# Reading a nanobody interface through its substitutions

The starting design is a 113-residue nanobody modelled against an IPExxxVDY family protein from Sphingobacterium, or possibly one domain of it.

Target sequence: MNNYKIFCLDNSELAQYEAYSKGYRSDIYVLLNGEYYHLYFYNIIRLRQDFDCEFKDYGYFSVEPNLILVKEVKLDFIEKTVQMLISDSYFDRIRPVQIPSHHVEQLQDLI

Starting nanobody: DVQLVESGGGLVQPGGSLRLSCAASESIFGGYDMAWYRQGPGEQRELVAVIAYPRSRDYADSVKGRFTISRDNAKNMVYLLMSNLRPEDTAVYYCNRYRGEPWGQGTQVTVSS

Co-folded model of the target and the binder:
Amino acid sequence: MNNYKIFCLDNSELAQYEAYSKGYRSDIYVLLNGEYYHLYFYNIIRLRQDFDCEFKDYGYFSVEPNLILVKEVKLDFIEKTVQMLISDSYFDRIRPVQIPSHHVEQLQDLI
Amino acid sequence: DVQLVESGGGLVQPGGSLRLSCAASESIFGGYDMAWYRQGPGEQRELVAVIAYPRSRDYADSVKGRFTISRDNAKNMVYLLMSNLRPEDTAVYYCNRYRGEPWGQGTQVTVSS
């Protein structure tokens, strides 16, 4: 049994709509076995857009292990994806992040 | 909590460039989107650019191709590089979390011949 929680910094309906519409969200934190992991989510359309911008400006796009590509950047897809990542032991392959205690107070339950 | 201080504004001729800086008093929680806004005389404050972690960016249509937002998390800095400036870019520019408060003093940019 995996005890985990998913947090964000803004769980408002507006933030959810913007994430879906823009095709990305970078304020997702997973608490798993006492450690926090920072994830950011893209759909393929937004990833292509950001690749083109980064390539134009810098000549490359850095693909990080905590970049997660999903079909739609929506709460139910994010939740299901995190569950699958846990079952696949994905978090064993990425580094946790350190969150100062006063920043922890700013985290909101995703759902 | 985090205080944000804007600088780098000034008087510049049309077609010129400026780089605005935003210094944070402490580390910015990396999951927050950071933004530049501007307010012209008698106008409402408007969004200019947003940057999400690590570097995903969005721009107002009026500045696309001319302005570039960036951030340096190691230095607690957010930047706005403005190129090909026009008189209508004249405004006080503000840095903040996207949809955040409160507002700082801003930095004045004046584009005039």
């Amino acid at each position: 049994m995996n005890n985990y929680k998913i947090f964000c910094l803004d769980n408002s309906e507006l933030a959810q709509y913007e994430a879906y519409s823009k095709g990305y969200r970078s304020d997702i934190y997973v608490l798993l076995n006492g450690e926090y992991y920072h994830l950011y989510f893209y759909n393929i359309i937004r990833l292509r857009q950001d690749f083109d911008c980064e390539f134009k400006d810098y000549g490359y796009f850095s693909v990080e292990p905590n970049l997660i590509l999903v079909k739609e950047v929506k709460l139910d897809f994010i939740e299901k994806t995190v569950q699958m990542l846990i079952s696949d032991s994905y978090f064993d392959r990425i580094r946790p992040v350190q969150i100062p205690s006063h920043h922890v107070e700013q985290l909101q339950d995703l759902i | 909590d985090v205080q944000l201080v804007e600088s780098g504004g000034g008087l510049v001729q049309p077609g010129g460039s400026l780089r605005l800086s935003c210094a944070a008093s402490e580390s910015i929680f990396g999951g927050y989107d950071m933004a530049w806004y501007r307010q012209g005389p008698g106008e409402q404050r408007e969004l200019v650019a947003v940057i999400a972690y690590p570097r995903s960016r969005d721009y107002a249509d009026s500045v696309k191709g001319r302005f570039t937002i960036s951030r340096d998390n190691a230095k607690n800095m957010v930047y706005l590089l403005m190129s090909n400036l026009r008189p209508e870019d004249t405004a006080v520019y503000y840095c903040n979390r996207y949809r955040g408060e409160p507002w700082g003093q801003g930095t004045q940019v004046t584009v005039s011949s």

All three binding loops meet the target. CDR1 rests against a largely hydrophobic patch around target Leu9 and Tyr29. CDR2 runs from target Tyr24, His38 and Tyr40 to a charged helix carrying Arg46, Asp50, Glu54 and Asp57. CDR3 reaches another helix at target Leu14 and Glu18.

Every structure here, and every effect of a sequence change, is a computed prediction rather than a measurement. Residues are numbered sequentially along each chain, not by an antibody scheme. Substitutions are always in the nanobody, and each mutant is built on and compared with the best design so far, called the current lead.

## 1. Phe29 to Met

Phe29 in CDR1 nestles among target Leu9, Tyr29, Ile99, His103 and Leu107. What does Phe29 to Met do to predicted affinity?

Result: It lowers it sharply. The mutant has no reliable placement on the target, so its contacts cannot be read. Methionine is also hydrophobic, but its flexible chain may anchor the loop less firmly in this particular sequence.

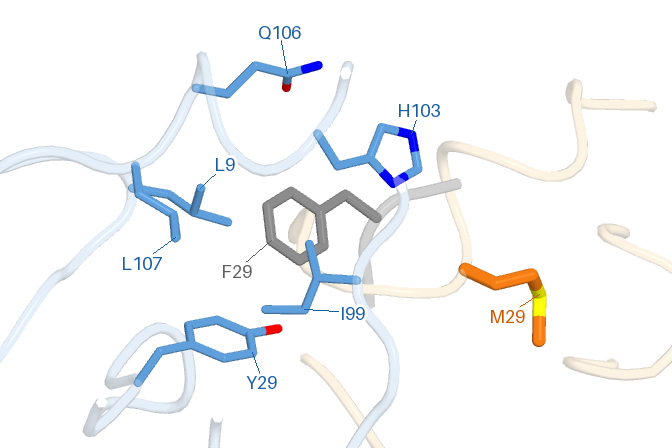
Phe29 to Met, overlaid on the earlier pose near target Leu9, Tyr29 and His103, with the old side chain gray, the new one orange and target residues blue. Dashes in these pictures mark polar contacts in a single prediction; only those that persist from model to model count as bonds in the text.

## 2. Arg99 to Ile

Arg99 in CDR3 lies against target Leu14 and forms a salt bridge with Glu18. Good or bad for predicted binding: Arg99 to Ile?

Result: Very bad. No dependable complex emerges. Isoleucine could suit a leucine neighbor, but it probably lacks the reach and charge needed beside the glutamate.

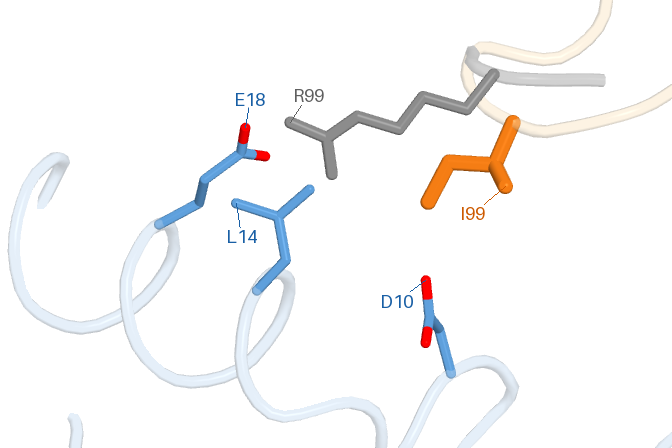
Arg99 to Ile, overlaid on the earlier pose near target Asp10, Leu14 and Glu18.

## 3. Tyr53 to Arg and Tyr98 to Asn

Tyr53 in CDR2 leans on target His38 and Tyr40, while Tyr98 in CDR3 touches and hydrogen-bonds to target Glu18. Is this mutant expected to bind more tightly or more loosely than the current lead?

Result: More loosely. Arg53 gains salt bridges to target Asp50 and Glu54 but leaves His38, and nanobody Arg55 loses its own bridge to Glu54. Asn98 makes no lasting contact. The new charge pairs may come at the expense of existing contacts, though either substitution could be responsible.

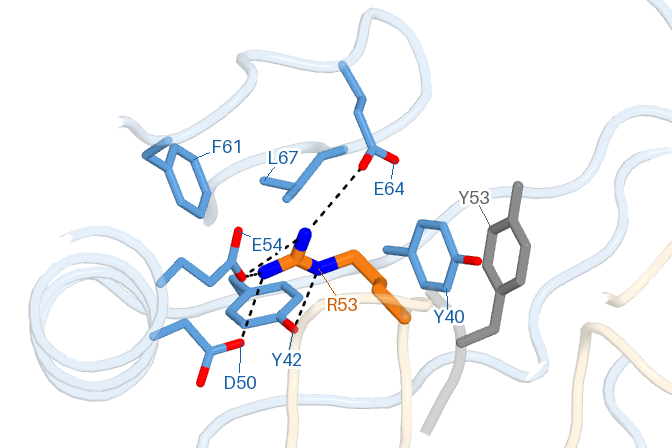
Tyr53 to Arg, with target Tyr40, Tyr42, Asp50 and Glu54.

## 4. Gly31 to Pro and Arg99 to Asn

Gly31 in CDR1 makes a backbone hydrogen bond to target Tyr29, and Arg99 meets target Leu14 and Glu18. What do these substitutions do to modelled affinity?

Result: They lower it greatly, leaving the binding position uncertain. Proline restricts the backbone and has no amide hydrogen, while asparagine cannot form a salt bridge. Either could explain the loss.

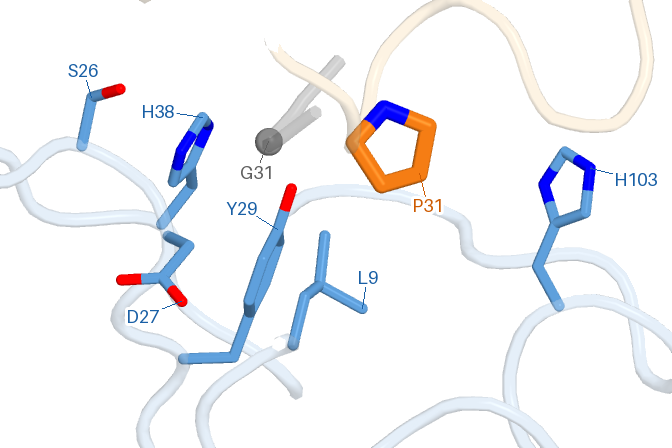
Gly31 to Pro, overlaid on the earlier pose near target Ser26, Tyr29 and His38.

## 5. Asp33 to Glu and Tyr98 to His

Asp33 in CDR1 only grazes target Tyr24 and Ser26, and Tyr98 hydrogen-bonds to target Glu18. Is this pair good or bad for predicted binding?

Result: Good, and the mutant becomes the current lead. Glu33 forms a salt bridge with target Lys22, His98 just brushes Glu18, and the backbone of nanobody Ser27 gains a hydrogen bond to target His103. Glutamate's extra carbon plausibly brings its charge within reach of the lysine, but neither substitution is tested alone.

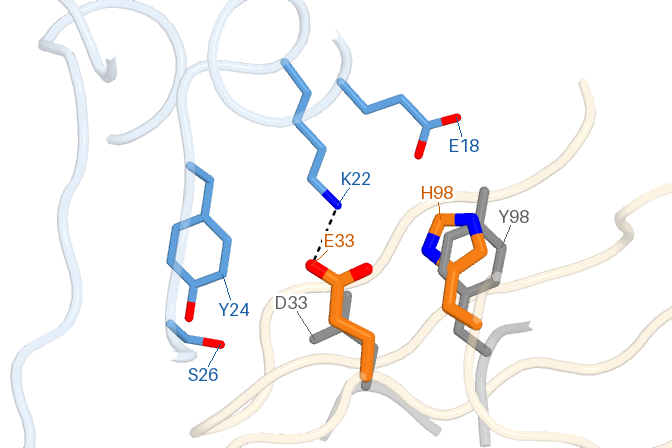
Asp33 to Glu and Tyr98 to His, with target Glu18, Lys22, Tyr24 and Ser26.

## 6. Tyr53 to Gln and Ser56 to Tyr

Tyr53 rests on target His38 and Tyr40. Nearby, Ser56 touches target Tyr24 and hydrogen-bonds to Arg46 and Asp50. Does the model favor tighter or looser binding for this mutant?

Result: Much looser. Gln53 hydrogen-bonds to target Tyr40 but gives up His38. Tyr56 lies against target Lys22, Tyr24 and Arg46 without either of serine's hydrogen bonds. Losing a ring at one site and crowding a polar niche at the other may both contribute.

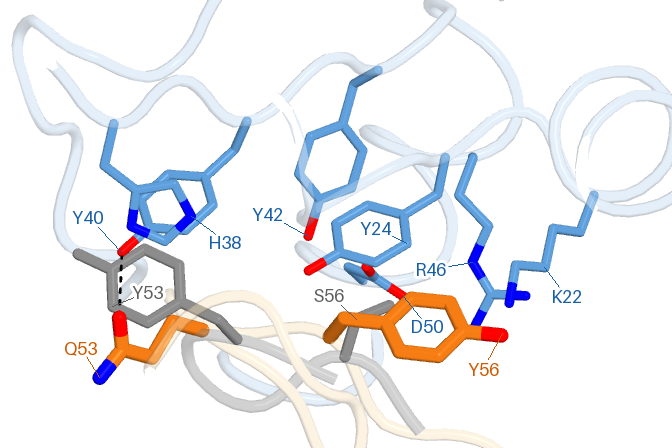
Tyr53 to Gln and Ser56 to Tyr, with target Tyr24, His38, Tyr40, Arg46 and Asp50.

## 7. Ser27 to Lys and Tyr32 to Lys

In CDR1, the Ser27 backbone bonds to target His103, while Tyr32 covers target Leu9 and hydrogen-bonds to Gln106. What do two lysines here do to predicted affinity?

Result: They reduce it steeply. Lys27 hardly reaches target His103, and Lys32 keeps the Gln106 bond but loses Leu9. A charged chain is probably a poor cover for that leucine, although the two effects cannot be separated.

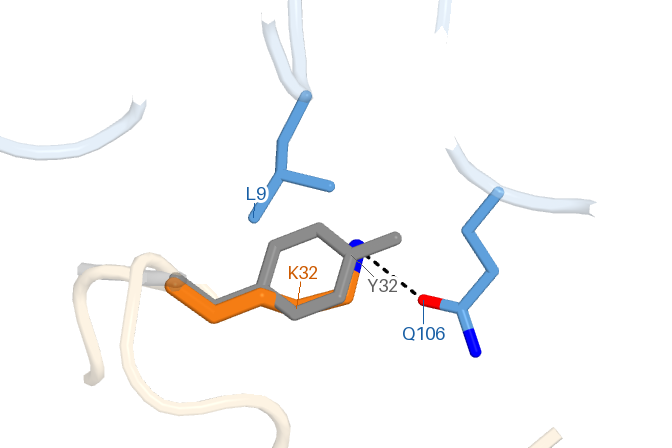
Tyr32 to Lys, with target Leu9 and Gln106.

## 8. Arg55 to Ile and Arg57 to Lys

Both CDR2 arginines form salt bridges with target Glu54. Arg55 also touches target Tyr58, and Arg57 also pairs with target Asp57. Good or bad for computed binding?

Result: Bad. Ile55 contacts target Asp50, Glu54 and Phe61 but offers no charge. Lys57 keeps the Glu54 bridge and a backbone bond to target Arg46, yet misses Asp57. This acidic surface seems to prefer the arginine pair, whose broad charged ends can engage several partners.

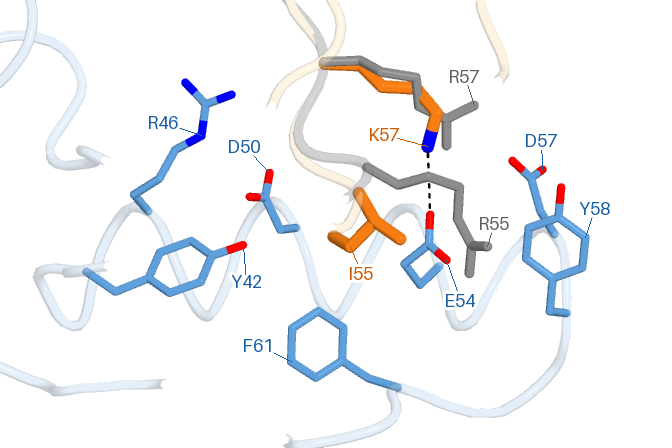
Arg55 to Ile and Arg57 to Lys, with target Asp50, Glu54, Asp57 and Phe61.

## 9. Tyr32 to Phe and Tyr53 to Arg

Tyr32 meets target Leu9 and Gln106, and Tyr53 meets target His38 and Tyr40, with a backbone bond to Tyr24. Should this mutant hold on more tightly or more loosely?

Result: Far more loosely, by prediction. Phe32 still touches both partners, without the hydrogen bond. Arg53 keeps only target Tyr40, and nanobody Ser27 loses its bond to target His103. Suspicion falls on position 53, since every mutant lacking its ring has lost ground, though always alongside another substitution.

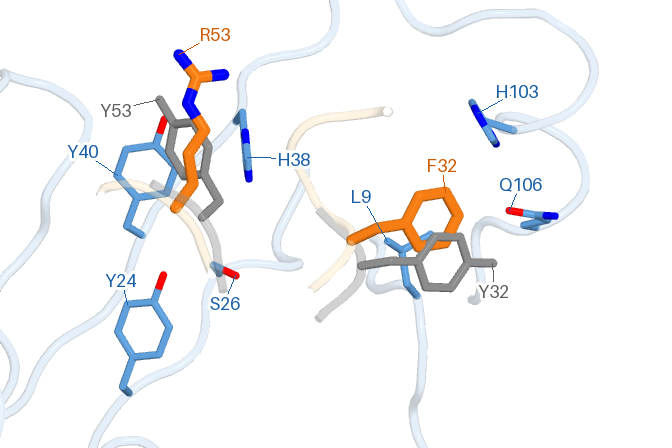
Tyr32 to Phe and Tyr53 to Arg, with target Leu9, His38, Tyr40 and Gln106.

## 10. Tyr53 to Phe

Tyr53 sets its ring against target His38 and Tyr40. What does removing just its hydroxyl do to predicted affinity?

Result: Nothing meaningful, and the current lead stays. Phe53 preserves both ring contacts and the backbone bond to target Tyr24. The ring appears to do the work here.

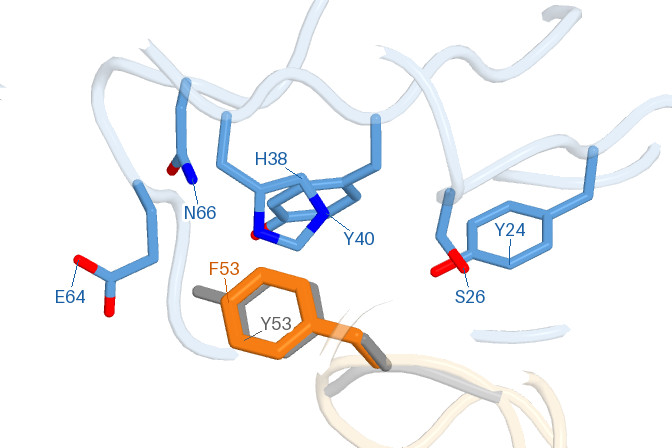
Tyr53 to Phe, with target Tyr24, His38 and Tyr40.

## 11. Phe29 to Met and Tyr32 to Phe

Phe29 sits among target Leu9, Tyr29, Ile99, His103 and Leu107, and Tyr32 adjoins Leu9 and Gln106. Are these substitutions together good or bad for modelled binding?

Result: Good, and both are carried forward. Met29 keeps all of those neighbors except Leu107, and Phe32 lies against Leu9 and Gln106. New hydrogen bonds link nanobody Glu26 to target His102 and nanobody Tyr53 to target Glu64. Met29 fared badly in the starting design, so its effect seems to depend on the surrounding sequence; the contacts do not show why.

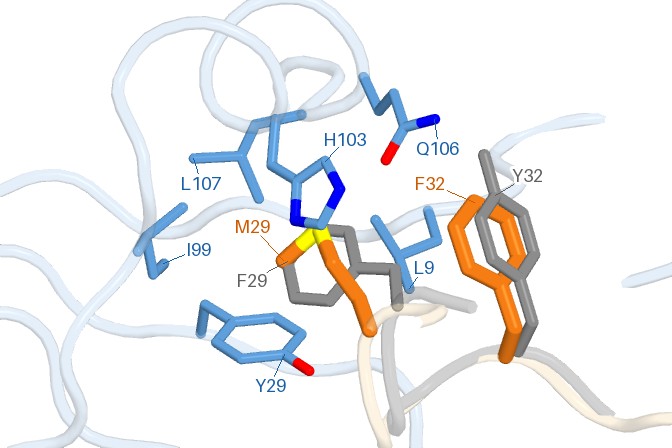
Phe29 to Met and Tyr32 to Phe, with target Leu9, Tyr29, Ile99, His103 and Gln106.

## 12. Gly31 to Pro and Phe32 to Tyr

The Gly31 backbone bonds to target Tyr29, and Phe32 touches target Leu9 and Gln106. Is binding predicted to tighten or loosen?

Result: It loosens greatly, and the model cannot settle on a complex. Tyrosine has already served at position 32 in earlier leads, so proline distorting the loop is the likelier cause.

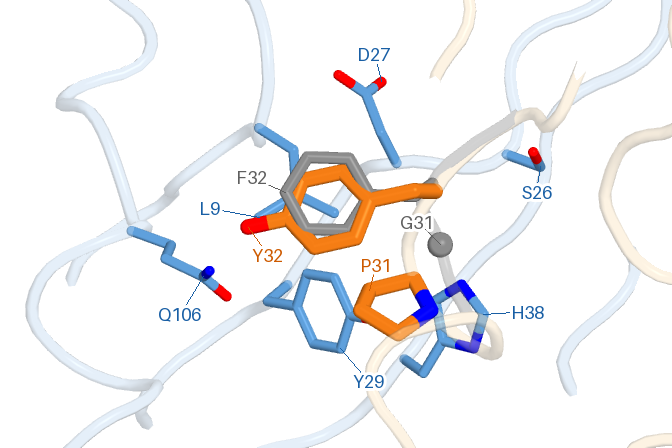
Gly31 to Pro and Phe32 to Tyr, overlaid on the earlier pose near target Leu9, Tyr29 and Gln106.

## 13. Phe32 to Tyr

Phe32 lies against target Leu9 and Gln106. What does restoring tyrosine alone do to computed affinity?

Result: Affinity holds steady, and the current lead keeps Phe32. Tyr32 retains target Leu9 and regains the Gln106 hydrogen bond, while nanobody Asp58 loses its bridge to target Lys22. Either ring seems adequate, which points to Met29 for the gain in mutant 11 and Pro31 for the loss in mutant 12.

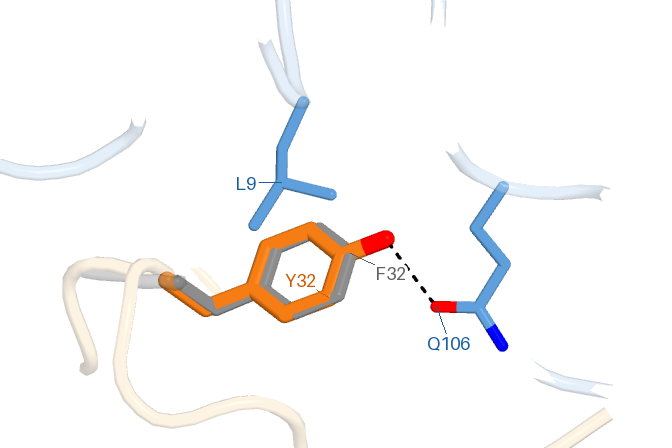
Phe32 to Tyr, with target Leu9 and Gln106.

## 14. Pro54 to Phe

Pro54 in CDR2 rests against target Tyr40. Good or bad for predicted binding: Pro54 to Phe?

Result: Very bad, with no trustworthy docking arrangement. Proline may hold the loop in shape for its neighbors, or the larger ring may simply not fit.

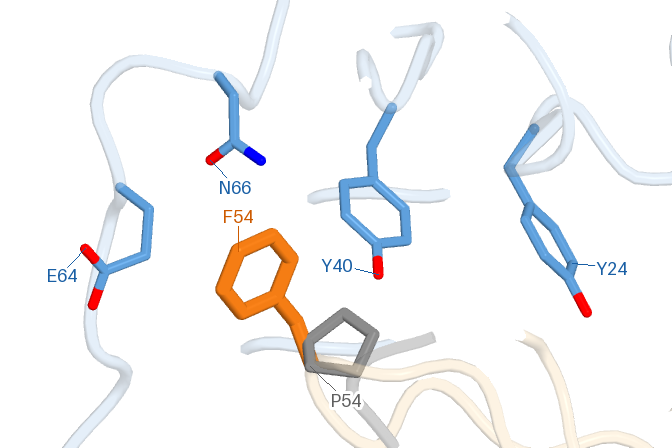
Pro54 to Phe, with target Tyr24, Tyr40, Glu64 and Asn66.

## 15. Glu33 to Gln and Arg99 to Tyr

Glu33 pairs with target Lys22. Arg99 now bridges to both target Asp10 and Glu18 and touches Leu14 and Ala15. Is this mutant expected to bind more tightly or more loosely?

Result: More loosely. Gln33 only skims the target, and Tyr99 contacts Leu14 and Glu18 without any salt bridge. A new hydrogen bond from nanobody His98 to target Glu18 apparently cannot make up for the lost charge pairs, whose separate shares are unknown.

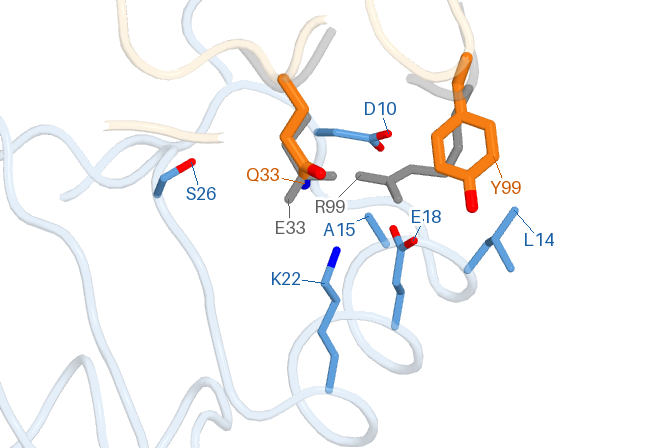
Glu33 to Gln and Arg99 to Tyr, with target Asp10, Leu14, Glu18 and Lys22.

## 16. Gly31 to Ser and Arg57 to Pro

Gly31 bonds to target Tyr29. Arg57 bridges to target Glu54 and Asp57, and its backbone bonds to Arg46. What happens to predicted affinity?

Result: It falls a long way, and no convincing complex remains. Proline removes arginine's charge and constrains the CDR2 backbone, while serine adds a side chain where CDR1 approaches the target closely. Either might be enough.

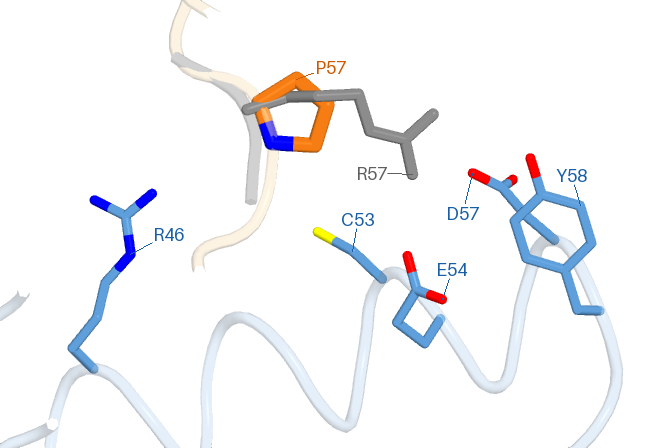
Arg57 to Pro, overlaid on the earlier pose near target Arg46, Glu54 and Asp57.

## 17. Ala52 to Leu

Ala52 in CDR2 touches target Tyr24. Is Ala52 to Leu good or bad for modelled binding?

Result: Very bad. The nanobody's position on the target becomes unclear. Leucine is probably too bulky for the space beside the tyrosine.

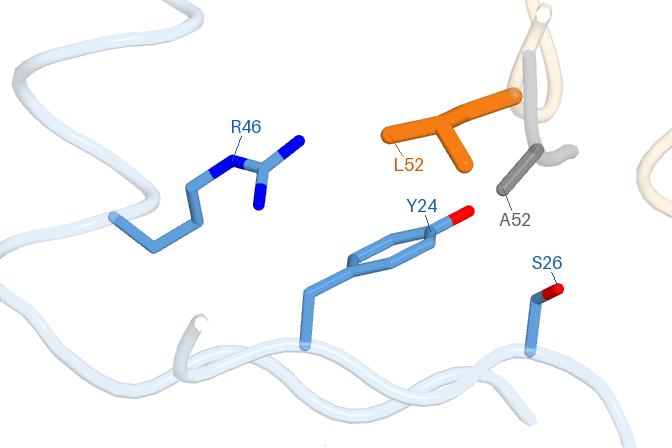
Ala52 to Leu, with target Tyr24, Ser26 and Arg46.

## 18. Ala52 to Gly

Ala52 presents its methyl group to target Tyr24. Without it, is the nanobody predicted to bind more tightly or more loosely?

Result: More tightly, and this mutant becomes the current lead. Gly52 itself makes only faint contact, but new hydrogen bonds join the nanobody Gly31 backbone to target Ser26 and nanobody His98 to target Glu18. Extra room or flexibility may let the loops settle closer.

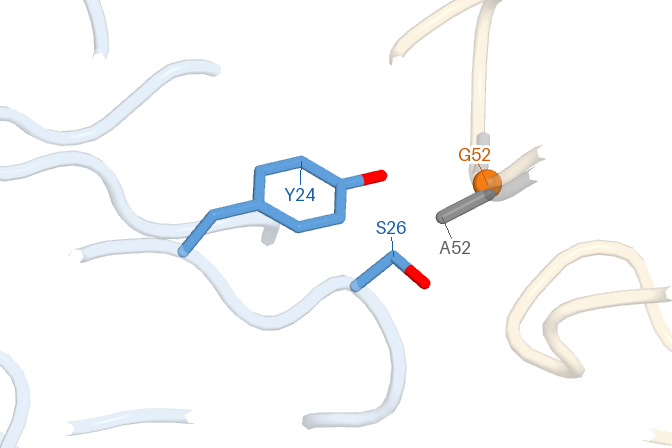
Ala52 to Gly, with target Tyr24 and Ser26.

## 19. Gly31 to Ala

The Gly31 backbone now bonds to both target Ser26 and Tyr29. What does Gly31 to Ala do to predicted affinity?

Result: It lowers it sharply. Ala31 touches target His38 but loses both bonds. Although some contacts appear elsewhere, nanobody Met29 leaves target Leu9 and His103, and nanobody Ser27 loses His103 too. Even a methyl group seems to displace CDR1, consistent with the proline and serine mutants.

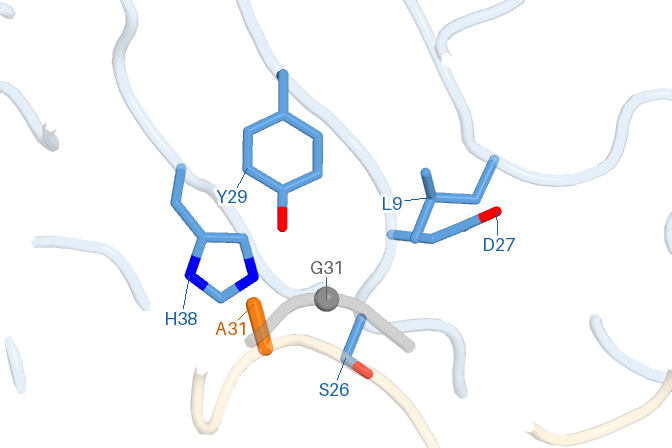
Gly31 to Ala, with target Leu9, Ser26, Tyr29 and His38.

## The resulting design

Mutant 18 is the best overall, with a confidently modelled interface and far better predicted binding than the start. It carries Phe29 to Met, Tyr32 to Phe, Asp33 to Glu, Ala52 to Gly and Tyr98 to His.

Final nanobody: DVQLVESGGGLVQPGGSLRLSCAASESIMGGFEMAWYRQGPGEQRELVAVIGYPRSRDYADSVKGRFTISRDNAKNMVYLLMSNLRPEDTAVYYCNRHRGEPWGQGTQVTVSS

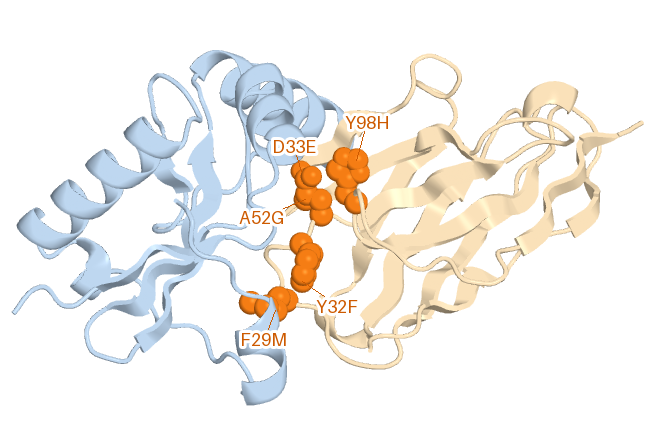
The final complex, with the target pale blue, the nanobody pale orange and side chains that differ from the start as orange spheres.

## What does this target want from a binder?

In CDR1, the predictions favor a hydrophobic residue at 29 for the patch around target Leu9 and Ile99, with methionine preferred only in the later sequence. They also favor glycine at 31, either aromatic ring tested at 32, and glutamate at 33 facing target Lys22.

In CDR2, they favor glycine at 52, tyrosine or phenylalanine at 53 against target His38 and Tyr40, and proline at 54. Serine at 56 suits target Arg46 and Asp50, and arginines at 55 and 57 suit the acidic helix. In CDR3, Arg99 complements target Asp10 and Glu18, with histidine acceptable at 98. The preferences at 33, 55, 56, 57 and 98 rest on paired substitutions and are less certain.

The predictions argue against any side chain at 31, bulk at 52 or 54, giving up the rings at 32 and 53, and neutralizing the charges that meet oppositely charged target residues.